# Fitting a helical minibinder to a loop-rich lipoprotein surface

A surface made of loops and short helical stretches poses a mixed chemical problem. Nonpolar side chains lie among serines, charged residues and exposed backbone, so a binder has to cover the greasy groups without stranding polar ones away from water. This site, on a lipoprotein from a Saprospiraceae bacterium, is such a surface.

Target sequence: MKLHNLFILVILITGCSKNVQQTDWKIGEGMEFYLTELPVSHSYSVDYSKLDLDLIPLEDTPVIRYNDIKKYFKKDHTLELNITNDKILFGQTGINGKMFVVTLDKNPVYCGFYWPVYSSAICNYVFLQFPLLTDGMQTSDKINLILANTGVPDPRAHSGLMDRLKADDKLIE

The starting minibinder has 69 residues: NLEKKKKELQKLMKTHQELQDQLFKYLAKAKDDDDDDDDIKATIFILFINLKKISIQMQKLHREIRQQQ

A model of the two together, with the target as the first chain:
Amino acid sequence: MKLHNLFILVILITGCSKNVQQTDWKIGEGMEFYLTELPVSHSYSVDYSKLDLDLIPLEDTPVIRYNDIKKYFKKDHTLELNITNDKILFGQTGINGKMFVVTLDKNPVYCGFYWPVYSSAICNYVFLQFPLLTDGMQTSDKINLILANTGVPDPRAHSGLMDRLKADDKLIE
Amino acid sequence: NLEKKKKELQKLMKTHQELQDQLFKYLAKAKDDDDDDDDIKATIFILFINLKKISIQMQKLHREIRQQQ
């Protein structure tokens, strides 16, 4: 075995013996929220659980990074953030919202829609809203991922996401 | 004139919705097909290209309408 390969093995053994938890994640690590490169609106005729999300081009930079997520409340799928919701740059949208994609380590897990509070349309899948009525008067460090009852398995409960949030000390059961 | 631009924008919005509906249909086909079908992926790419072109046209036209109001 070359000296280089032995050095790599020693590092791996040492890393496994340390109980160190990462607290500074880079873009592309952990749970993140991405806008799609092409903004797309919600449509009632679509079963979003059946889409091949790997074929949807995403923006290079997430609108919510893993570092922005302080805690994730499993019971109601609320995120407590290290930033206020006015710092999250979803941008403008029409009455049918715009798609975002939740990723784990840059791998798409499920999609949802950023939904305007003034819309009377009903999302048939995962969505989130920022309270427009509180704009300019107060901000919030919490956002809620809401699932309209579609009769499909809840994508927010994805075991890989929940396991990762737990491992990184972000999950509240 | 302003009214012609508003009618053109409505036509673009309708075309955009139709192409977006087709995009979602093909994204679902891509997931259902156990073999990666090159024709399905090529159709998805063409739909993205056309939707991007229409989005640029809509953005320009929306900006022109707003400036005339």
């Amino acid at each position: 075995m070359k000296l280089h390969n032995l050095f790599i093995l020693v590092i791996l053994i040492t890393g496994c013996s340390k109980n160190v938890q990462q607290t500074d994640w880079k873009i592309g690590e952990g749970m993140e929220f991405y806008l799609t490169e092409l903004p797309v609106s919600h449509s009632y005729s679509v079963d979003y659980s059946k889409l091949d999300l790997d074929l949807i081009p995403l923006e290079d930079t997430p609108v919510i990074r893993y570092n922005d997520i302080k805690k994730y409340f499993k019971k109601d799928h609320t995120l407590e953030l290290n930033i206020t919701n006015d710092k999250i740059l979803f941008g403008q949208t029409g009455i049918n919202g715009k798609m975002f994609v939740v990723t784990l380590d840059k791998n798409p897990v499920y999609c949802g829609f950023y939904w305007p509070v003034y819309s009377s349309a009903i999302c048939n899948y995962v969505f989130l809203q920022f309270p427009l009525l509180t704009d300019g008067m107060q901000t919030s460090d919490k956002i809620n991922l809401i699932l309209a009852n579609t009769g499909v398995p809840d994508p927010r409960a994805h075991s890989g996401l929940m396991d990762r949030l737990k491992a990184d000390d972000k999950l509240i059961e | 004139n302003l009214e012609k631009k508003k009618k053109e924008l409505q036509k673009l919005m309708k075309t955009h919705q139709e192409l977006q509906d087709q995009l979602f249909k093909y994204l679902a086909k891509a997931k259902d097909d156990d073999d990666d079908d090159d024709d399905i992926k090529a159709t998805i790419f063409i739909l993205f290209i056309n939707l991007k072109k229409i989005s640029i046209q809509m953005q320009k036209l929306h900006r022109e309408i707003r400036q005339q109001q």

All structures and outcomes here reflect how a structure prediction model sees the interface, and none comes from an experiment.

On the binder's first helix, Gln20 meets target Val40 and Ser41, while Phe24 sits among target Val40, Val46, Tyr48, Leu51 and Met99. Binder Leu27 and Lys31 lie along the target stretch from Ser49 to Ile56. On the second helix, binder Phe48 touches target Leu38, Ile56 and Pro57, and binder Leu51 also leans on target Leu38.

Each step mutates the parent sequence, meaning the best design so far, and is compared with it.

## The middle of the first helix

Step 1 combines Q20N, F24Q, Y26Q and D33A, and scores far below the parent sequence. The variant cannot be placed on the target with confidence. Binder Tyr26 and Asp33 have no steady contacts to lose, which points toward the other two positions. Putting a polar amide where the Phe24 ring meets a nonpolar cluster is a plausible cause, though this step does not isolate it.

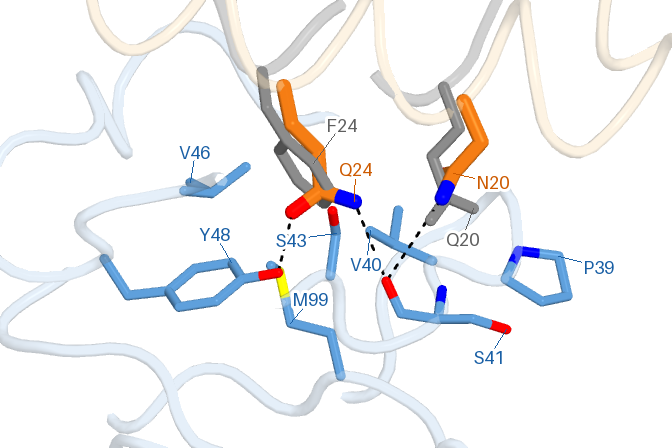
F24Q and Q20N near target Val40, Ser41, Val46, Tyr48 and Met99, with old side chains in gray, new ones in orange and target residues in blue. Throughout, dashed lines are the polar contacts of just the one model drawn; the description keeps to bonds found in a majority of the models.

Step 2, A28I, scores above the parent sequence. The binder's small Ala28 only grazes target Lys50 and Leu51, whereas isoleucine rests against both. Lysine has a hydrocarbon stem beneath its charge, so both neighbors offer nonpolar surface, and the larger side chain probably fills a gap beside them. A28I is carried forward.

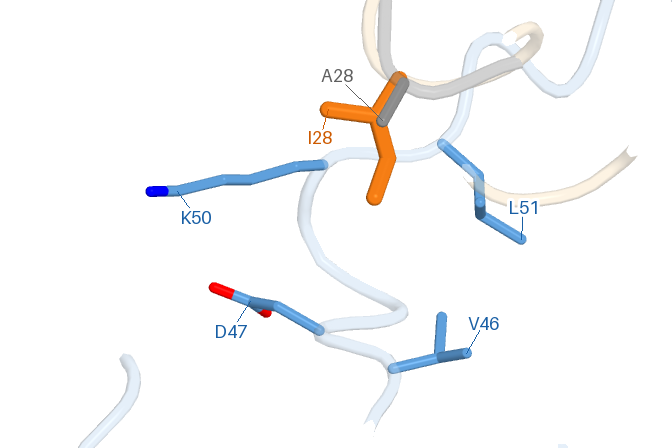
A28I beside target Val46, Asp47, Lys50 and Leu51.

In step 3, Q20N alone scores below the parent sequence. Binder Gln20 touches target Val40 and hydrogen-bonds to both the backbone and the side chain of target Ser41. Asparagine, one methylene shorter, keeps only the backbone bond, so lost reach likely explains the drop in this setting. Elsewhere, binder Lys52 replaces binder Leu51 against target Leu38.

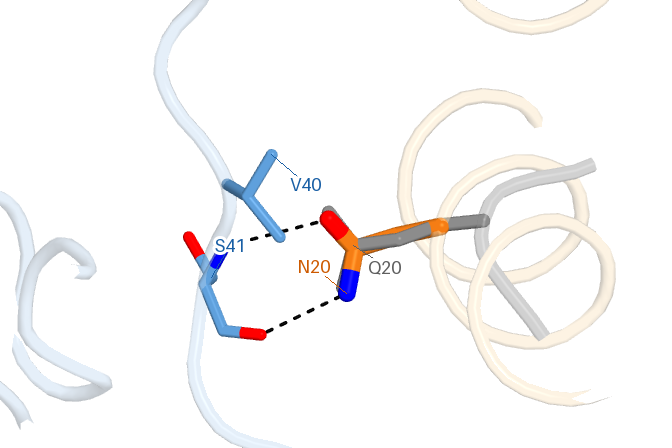
Q20N next to target Val40 and Ser41.

## The first helix toward its N-terminus

Step 4 pairs H16Y with D21L and scores above the parent sequence. Binder His16 has no lasting contact, but tyrosine lies against target Leu38 and hydrogen-bonds to the backbone of target Pro39. Binder Asp21 only brushes target Ser43, and leucine makes similarly light contact with target Ser43, Ser45 and Val46. The tyrosine offers the more visible explanation, although removing a charge from the rim could also help. Both mutations join the parent sequence.

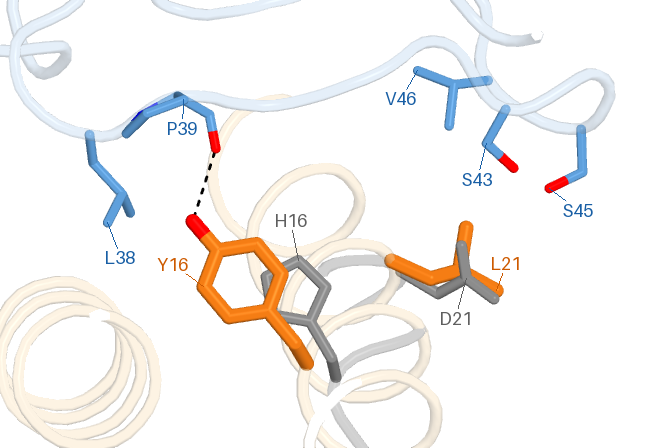
D21L and H16Y with target Leu38, Pro39, Ser43, Ser45 and Val46.

Step 5, K4E, scores about level with the parent sequence. Neither lysine nor glutamate at binder position 4 engages the target, which fits a charge reversal having little effect. The mutation is not kept.

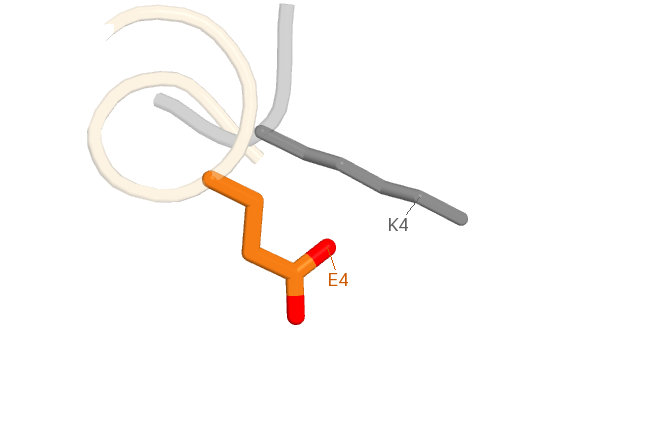
K4E, with no target residue close enough to be drawn.

With N1S, Y16H, Q20E and L21E, step 6 scores far below the parent sequence. Binder position 1 stays out of contact, and histidine gives up the tyrosine's hold on target Leu38 and Pro39. Binder Glu20 retains only the bond to the target Ser41 backbone, while Glu21 skims target Ser43 and Ser45. Binder Phe48 picks up target Ile56, but the lost contacts, perhaps along with the cost of partly shielding carboxylates from water, seem to outweigh that.

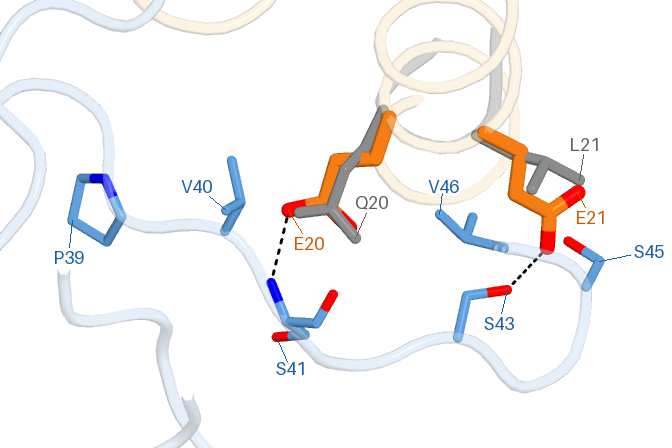
Q20E and L21E near target Val40, Ser41, Ser43 and Ser45.

## The nonpolar face of both helices

Step 7 introduces F24I and K31L, and the pair scores far below the parent sequence. No reliable arrangement of the complex emerges. In the parent sequence, Phe24 fills the target's nonpolar cluster and Lys31 lies along target Lys50, Leu51 and Asp52. Isoleucine, which branches close to the backbone, may fit the cluster poorly, or leucine may suit that charged edge less well than lysine.

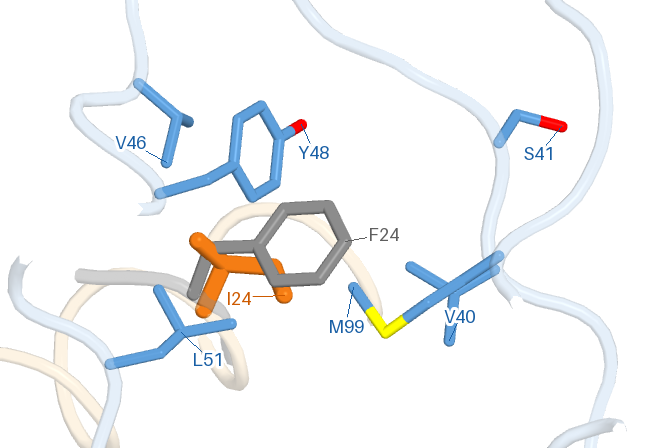
F24I among target Val40, Val46, Tyr48, Leu51 and Met99.

Step 8, L51I on the binder's second helix, scores below the parent sequence. Both isomers touch target Leu38, and the only contact lost is between binder Tyr16 and that same leucine. The contacts do not clearly explain the result, though isoleucine's lower preference for helices might contribute.

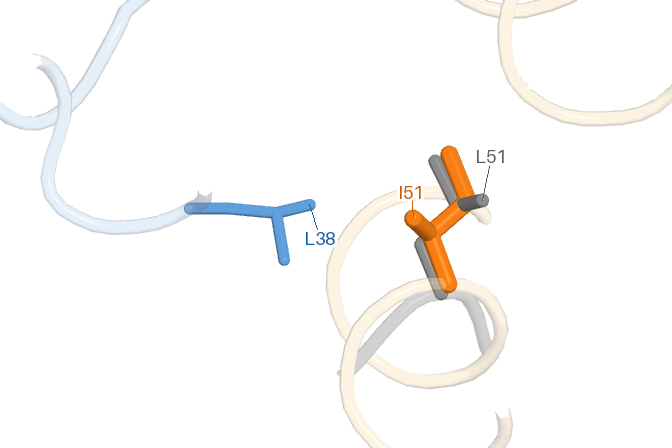
L51I beside target Leu38.

F48R and K52I together, in step 9, score far below the parent sequence. Binder Phe48 covers target Leu38 and Pro57 beforehand, with Lys52 just reaching that leucine, but afterward the binder's position is uncertain. Arginine brings a charge to a hydrocarbon patch, a likely mismatch, although K52I may share the blame.

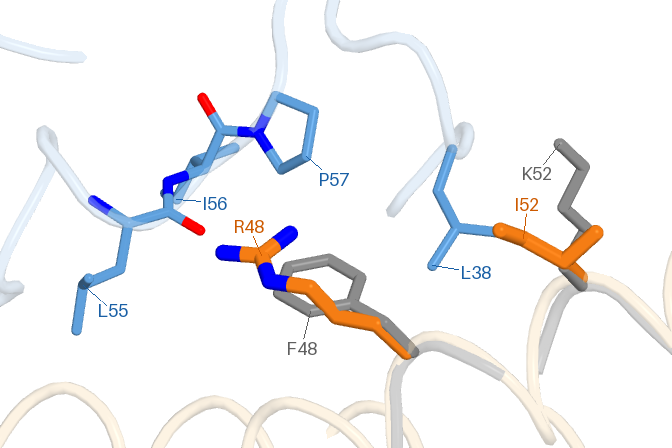
F48R and K52I, laid onto the parent sequence's pose, with target Leu38, Leu55, Ile56 and Pro57.

Step 10 makes L21V, L23E, L27W and I28V, and scores far below the parent sequence. The prediction settles on no dependable complex. In the parent sequence, Leu27 nestles against target Leu55 and Ile56 while its backbone hydrogen-bonds to that of target Asp52. Tryptophan may be too bulky for so close an approach, and valine at binder position 28 may cover less of target Lys50 and Leu51. Binder positions 21 and 23 have little or no contact, but cannot be excluded.

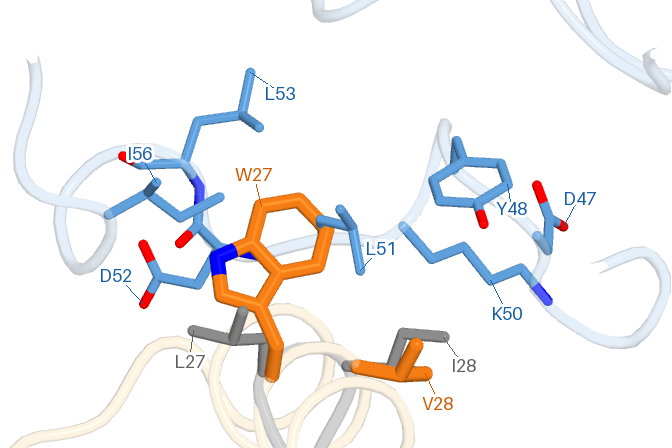
L27W and I28V, overlaid on the parent sequence's pose, near target Lys50, Leu51, Asp52 and Ile56.

Step 11, comprising Y16H, L21D, D34G and F48R, scores far below the parent sequence. Its placement is too doubtful for new contacts to be read. The mutations undo step 4 and again replace the ring facing target Leu38 and Pro57 with arginine, and either could be costly. Binder Asp34 sits in a loop with no stable target contact.

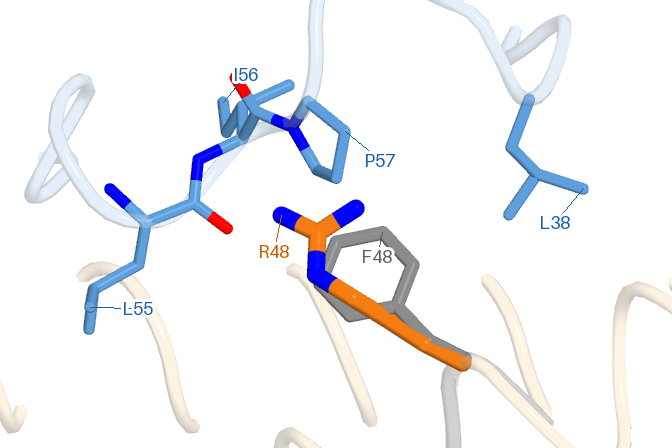
F48R, superimposed on the parent sequence's pose, with target Leu38, Leu55, Ile56 and Pro57.

In step 12, the set L21M, L27Q, F48M and L51K scores far below the parent sequence. Again the binder has no well-defined position. Glutamine and lysine replace leucines that cover target Leu55, Ile56 and Leu38, and a flexible methionine replaces the flat ring of binder Phe48. A broad loss of nonpolar fit is a reasonable reading, with no single mutation shown to be responsible.

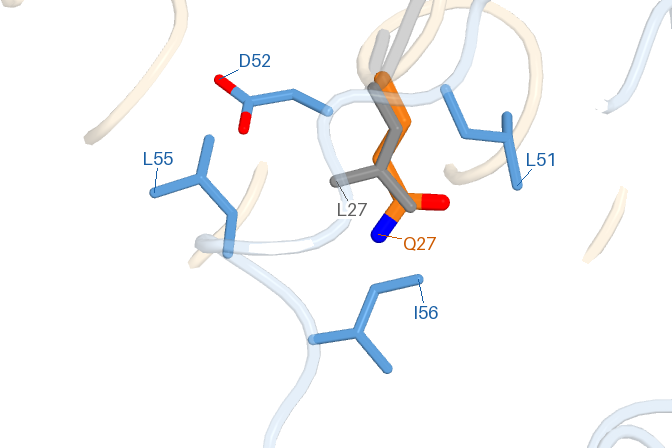
L27Q, laid onto the parent sequence's pose, beside target Leu51, Asp52, Leu55 and Ile56.

## The pocket around binder position 24

Step 13, F24L, scores about the same as the parent sequence. Leucine still meets target Val40, Val46, Tyr48 and Leu51, but no longer reaches Met99. At target Leu38, binder Lys52 gains contact as binder Tyr16 and Leu51 lose it. An aromatic ring thus appears optional here, suggesting that step 7 suffers from isoleucine's shape, from K31L, or from both. Phe24 stays.

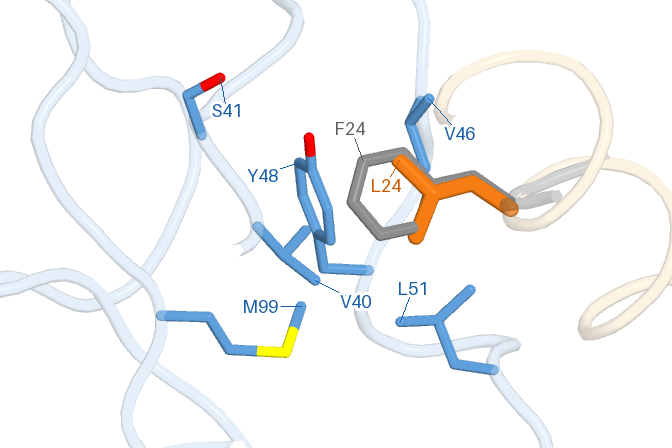
F24L among target Val40, Val46, Tyr48, Leu51 and Met99.

Step 14 goes larger with F24W and scores roughly even with the parent sequence. Tryptophan keeps the phenylalanine's partners and adds a hydrogen bond to target Tyr48. Meanwhile, binder Phe48 gains target Ile56 and binder Tyr16 loses target Leu38. A new hydrogen bond need not be a net gain, since its partners give up bonds to water. The mutation is not adopted.

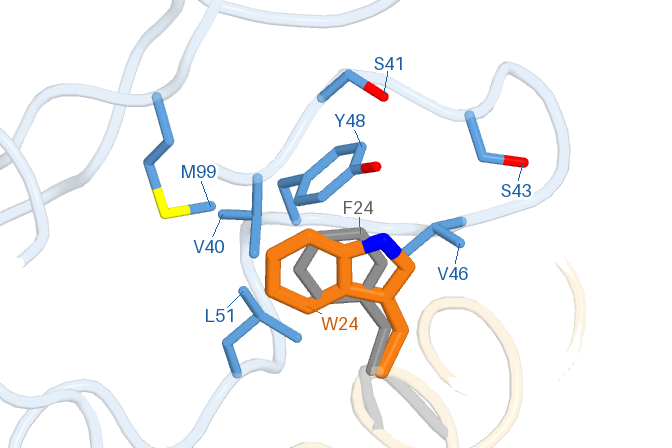
F24W with target Val40, Val46, Tyr48, Leu51 and Met99.

## The second helix and its first-helix neighbors

Step 15 brings Q17A, Q20N, K41L and S55Y, and scores above the parent sequence. Previously idle positions on the second helix now take part: binder Leu41 meets target Leu55, and binder Tyr55 covers target Leu38 and Pro39. Binder Lys52 also settles on target Leu38, while binder Tyr16, Phe48 and Leu51 lose touch with it. Binder position 17 has no steady contact before or after.

Binder Asn20 loses the bond to the target Ser41 side chain but keeps the backbone bond and, unlike in step 3, the contact with target Val40. The wider nonpolar coverage plausibly drives the gain, and Q20N may simply be tolerated in this company. All four mutations are carried forward.

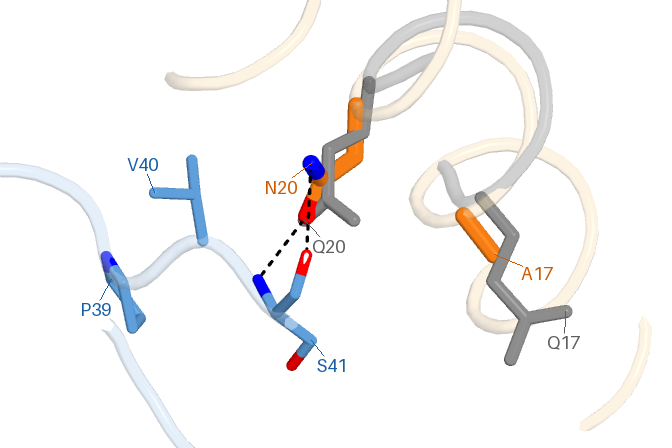
Q20N and Q17A near target Pro39, Val40 and Ser41.

Step 16, F48A, scores far below the parent sequence. Binder Phe48 now has steady contact only with target Pro57, yet trimming it to a methyl group leaves no trustworthy placement. This single mutation shows that a modest contact can hide an important residue. The ring may fill space at the interface or help to brace the binder's helices.

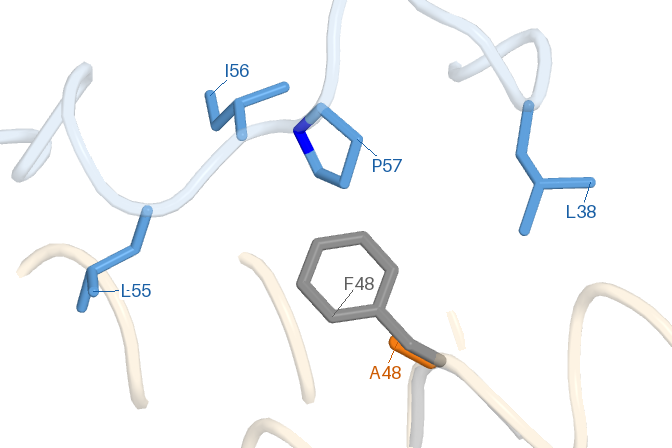
F48A, overlaid on the parent sequence's pose, with target Leu38, Leu55, Ile56 and Pro57.

N20M and I28Q make up step 17, which scores far below the parent sequence. Methionine still touches target Val40 but loses the hydrogen bond to the Ser41 backbone. Glutamine keeps target Lys50 but loses target Leu51, and a new contact between binder Phe48 and target Leu55 does not compensate. Each position seems to receive the chemistry better suited to the other, though their shares of the loss are unknown.

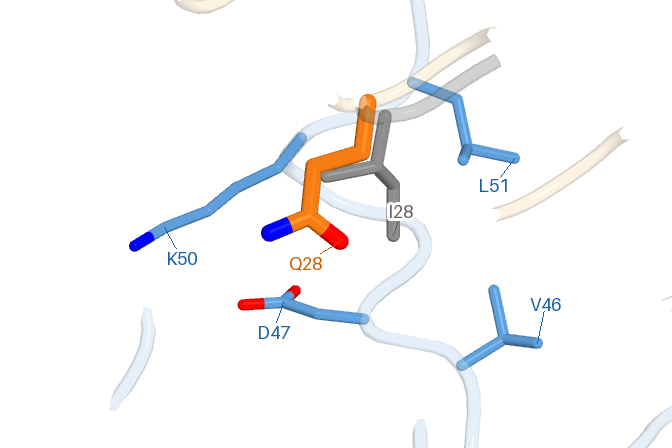
I28Q beside target Val46, Asp47, Lys50 and Leu51.

Step 18 applies L23A, I28M, L41Q and F48N, and scores far below the parent sequence. The variant has no convincing docked position. Polar amides replace the side chains covering target Leu55 and Pro57, and step 16 suggests that losing binder Phe48 could be enough. Shortening binder Leu23, which grazes target Val40, and reshaping the contact with target Lys50 and Leu51 may add to the damage.

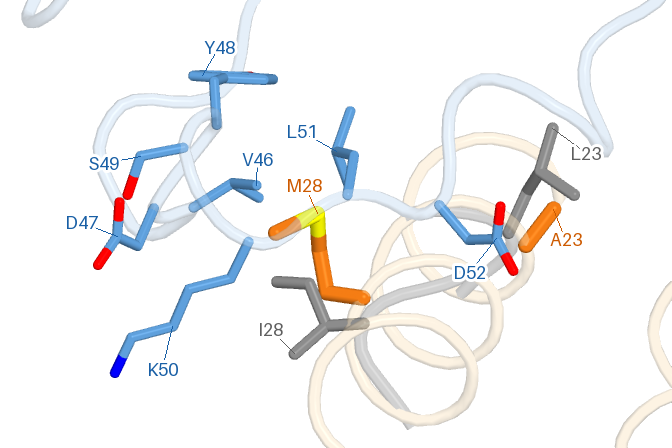
I28M and L23A, laid onto the parent sequence's pose, along target Val46 through Asp52.

## The whole interface

The best design comes from step 15 and scores far above the starting sequence, with a confidently predicted interface. It carries H16Y, Q17A, Q20N, D21L, A28I, K41L and S55Y.

Final sequence: NLEKKKKELQKLMKTYAELNLQLFKYLIKAKDDDDDDDDILATIFILFINLKKIYIQMQKLHREIRQQQ

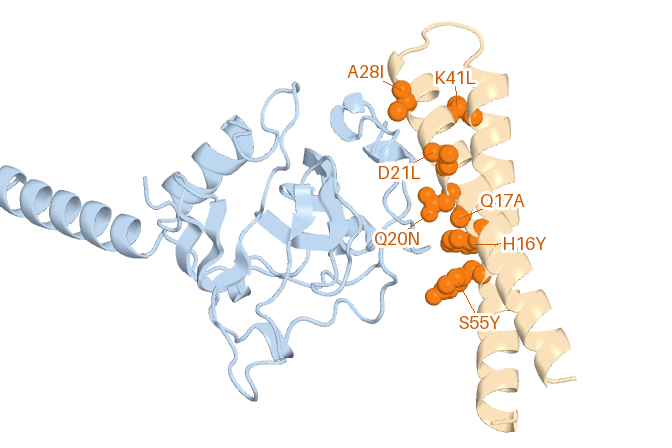
The whole final complex, with the target in pale blue, the binder in pale orange and side chains that differ from the start as orange spheres.

The predictions favor a nonpolar face spanning both binder helices. Single mutations give the clearest support to Phe48, facing target Pro57, and to Ile28, facing target Lys50 and Leu51. Binder position 24 accepts phenylalanine, leucine or tryptophan about equally in the pocket by target Val46 and Tyr48, while binder position 51 does better with leucine than isoleucine. Binder Leu27, Lys31, Leu41 and Tyr55 extend the covered surface, though they are tested only in combinations.

Around this face, the predictions favor hydrogen bonds to exposed target backbone, from binder Tyr16 to Pro39 and from an amide at binder position 20 to Ser41, ideally with Val40 covered as well. They disfavor removing the Phe48 ring and, on the evidence of combined mutations, placing acids at binder positions 20 and 21 or polar side chains where the binder covers the target's leucines.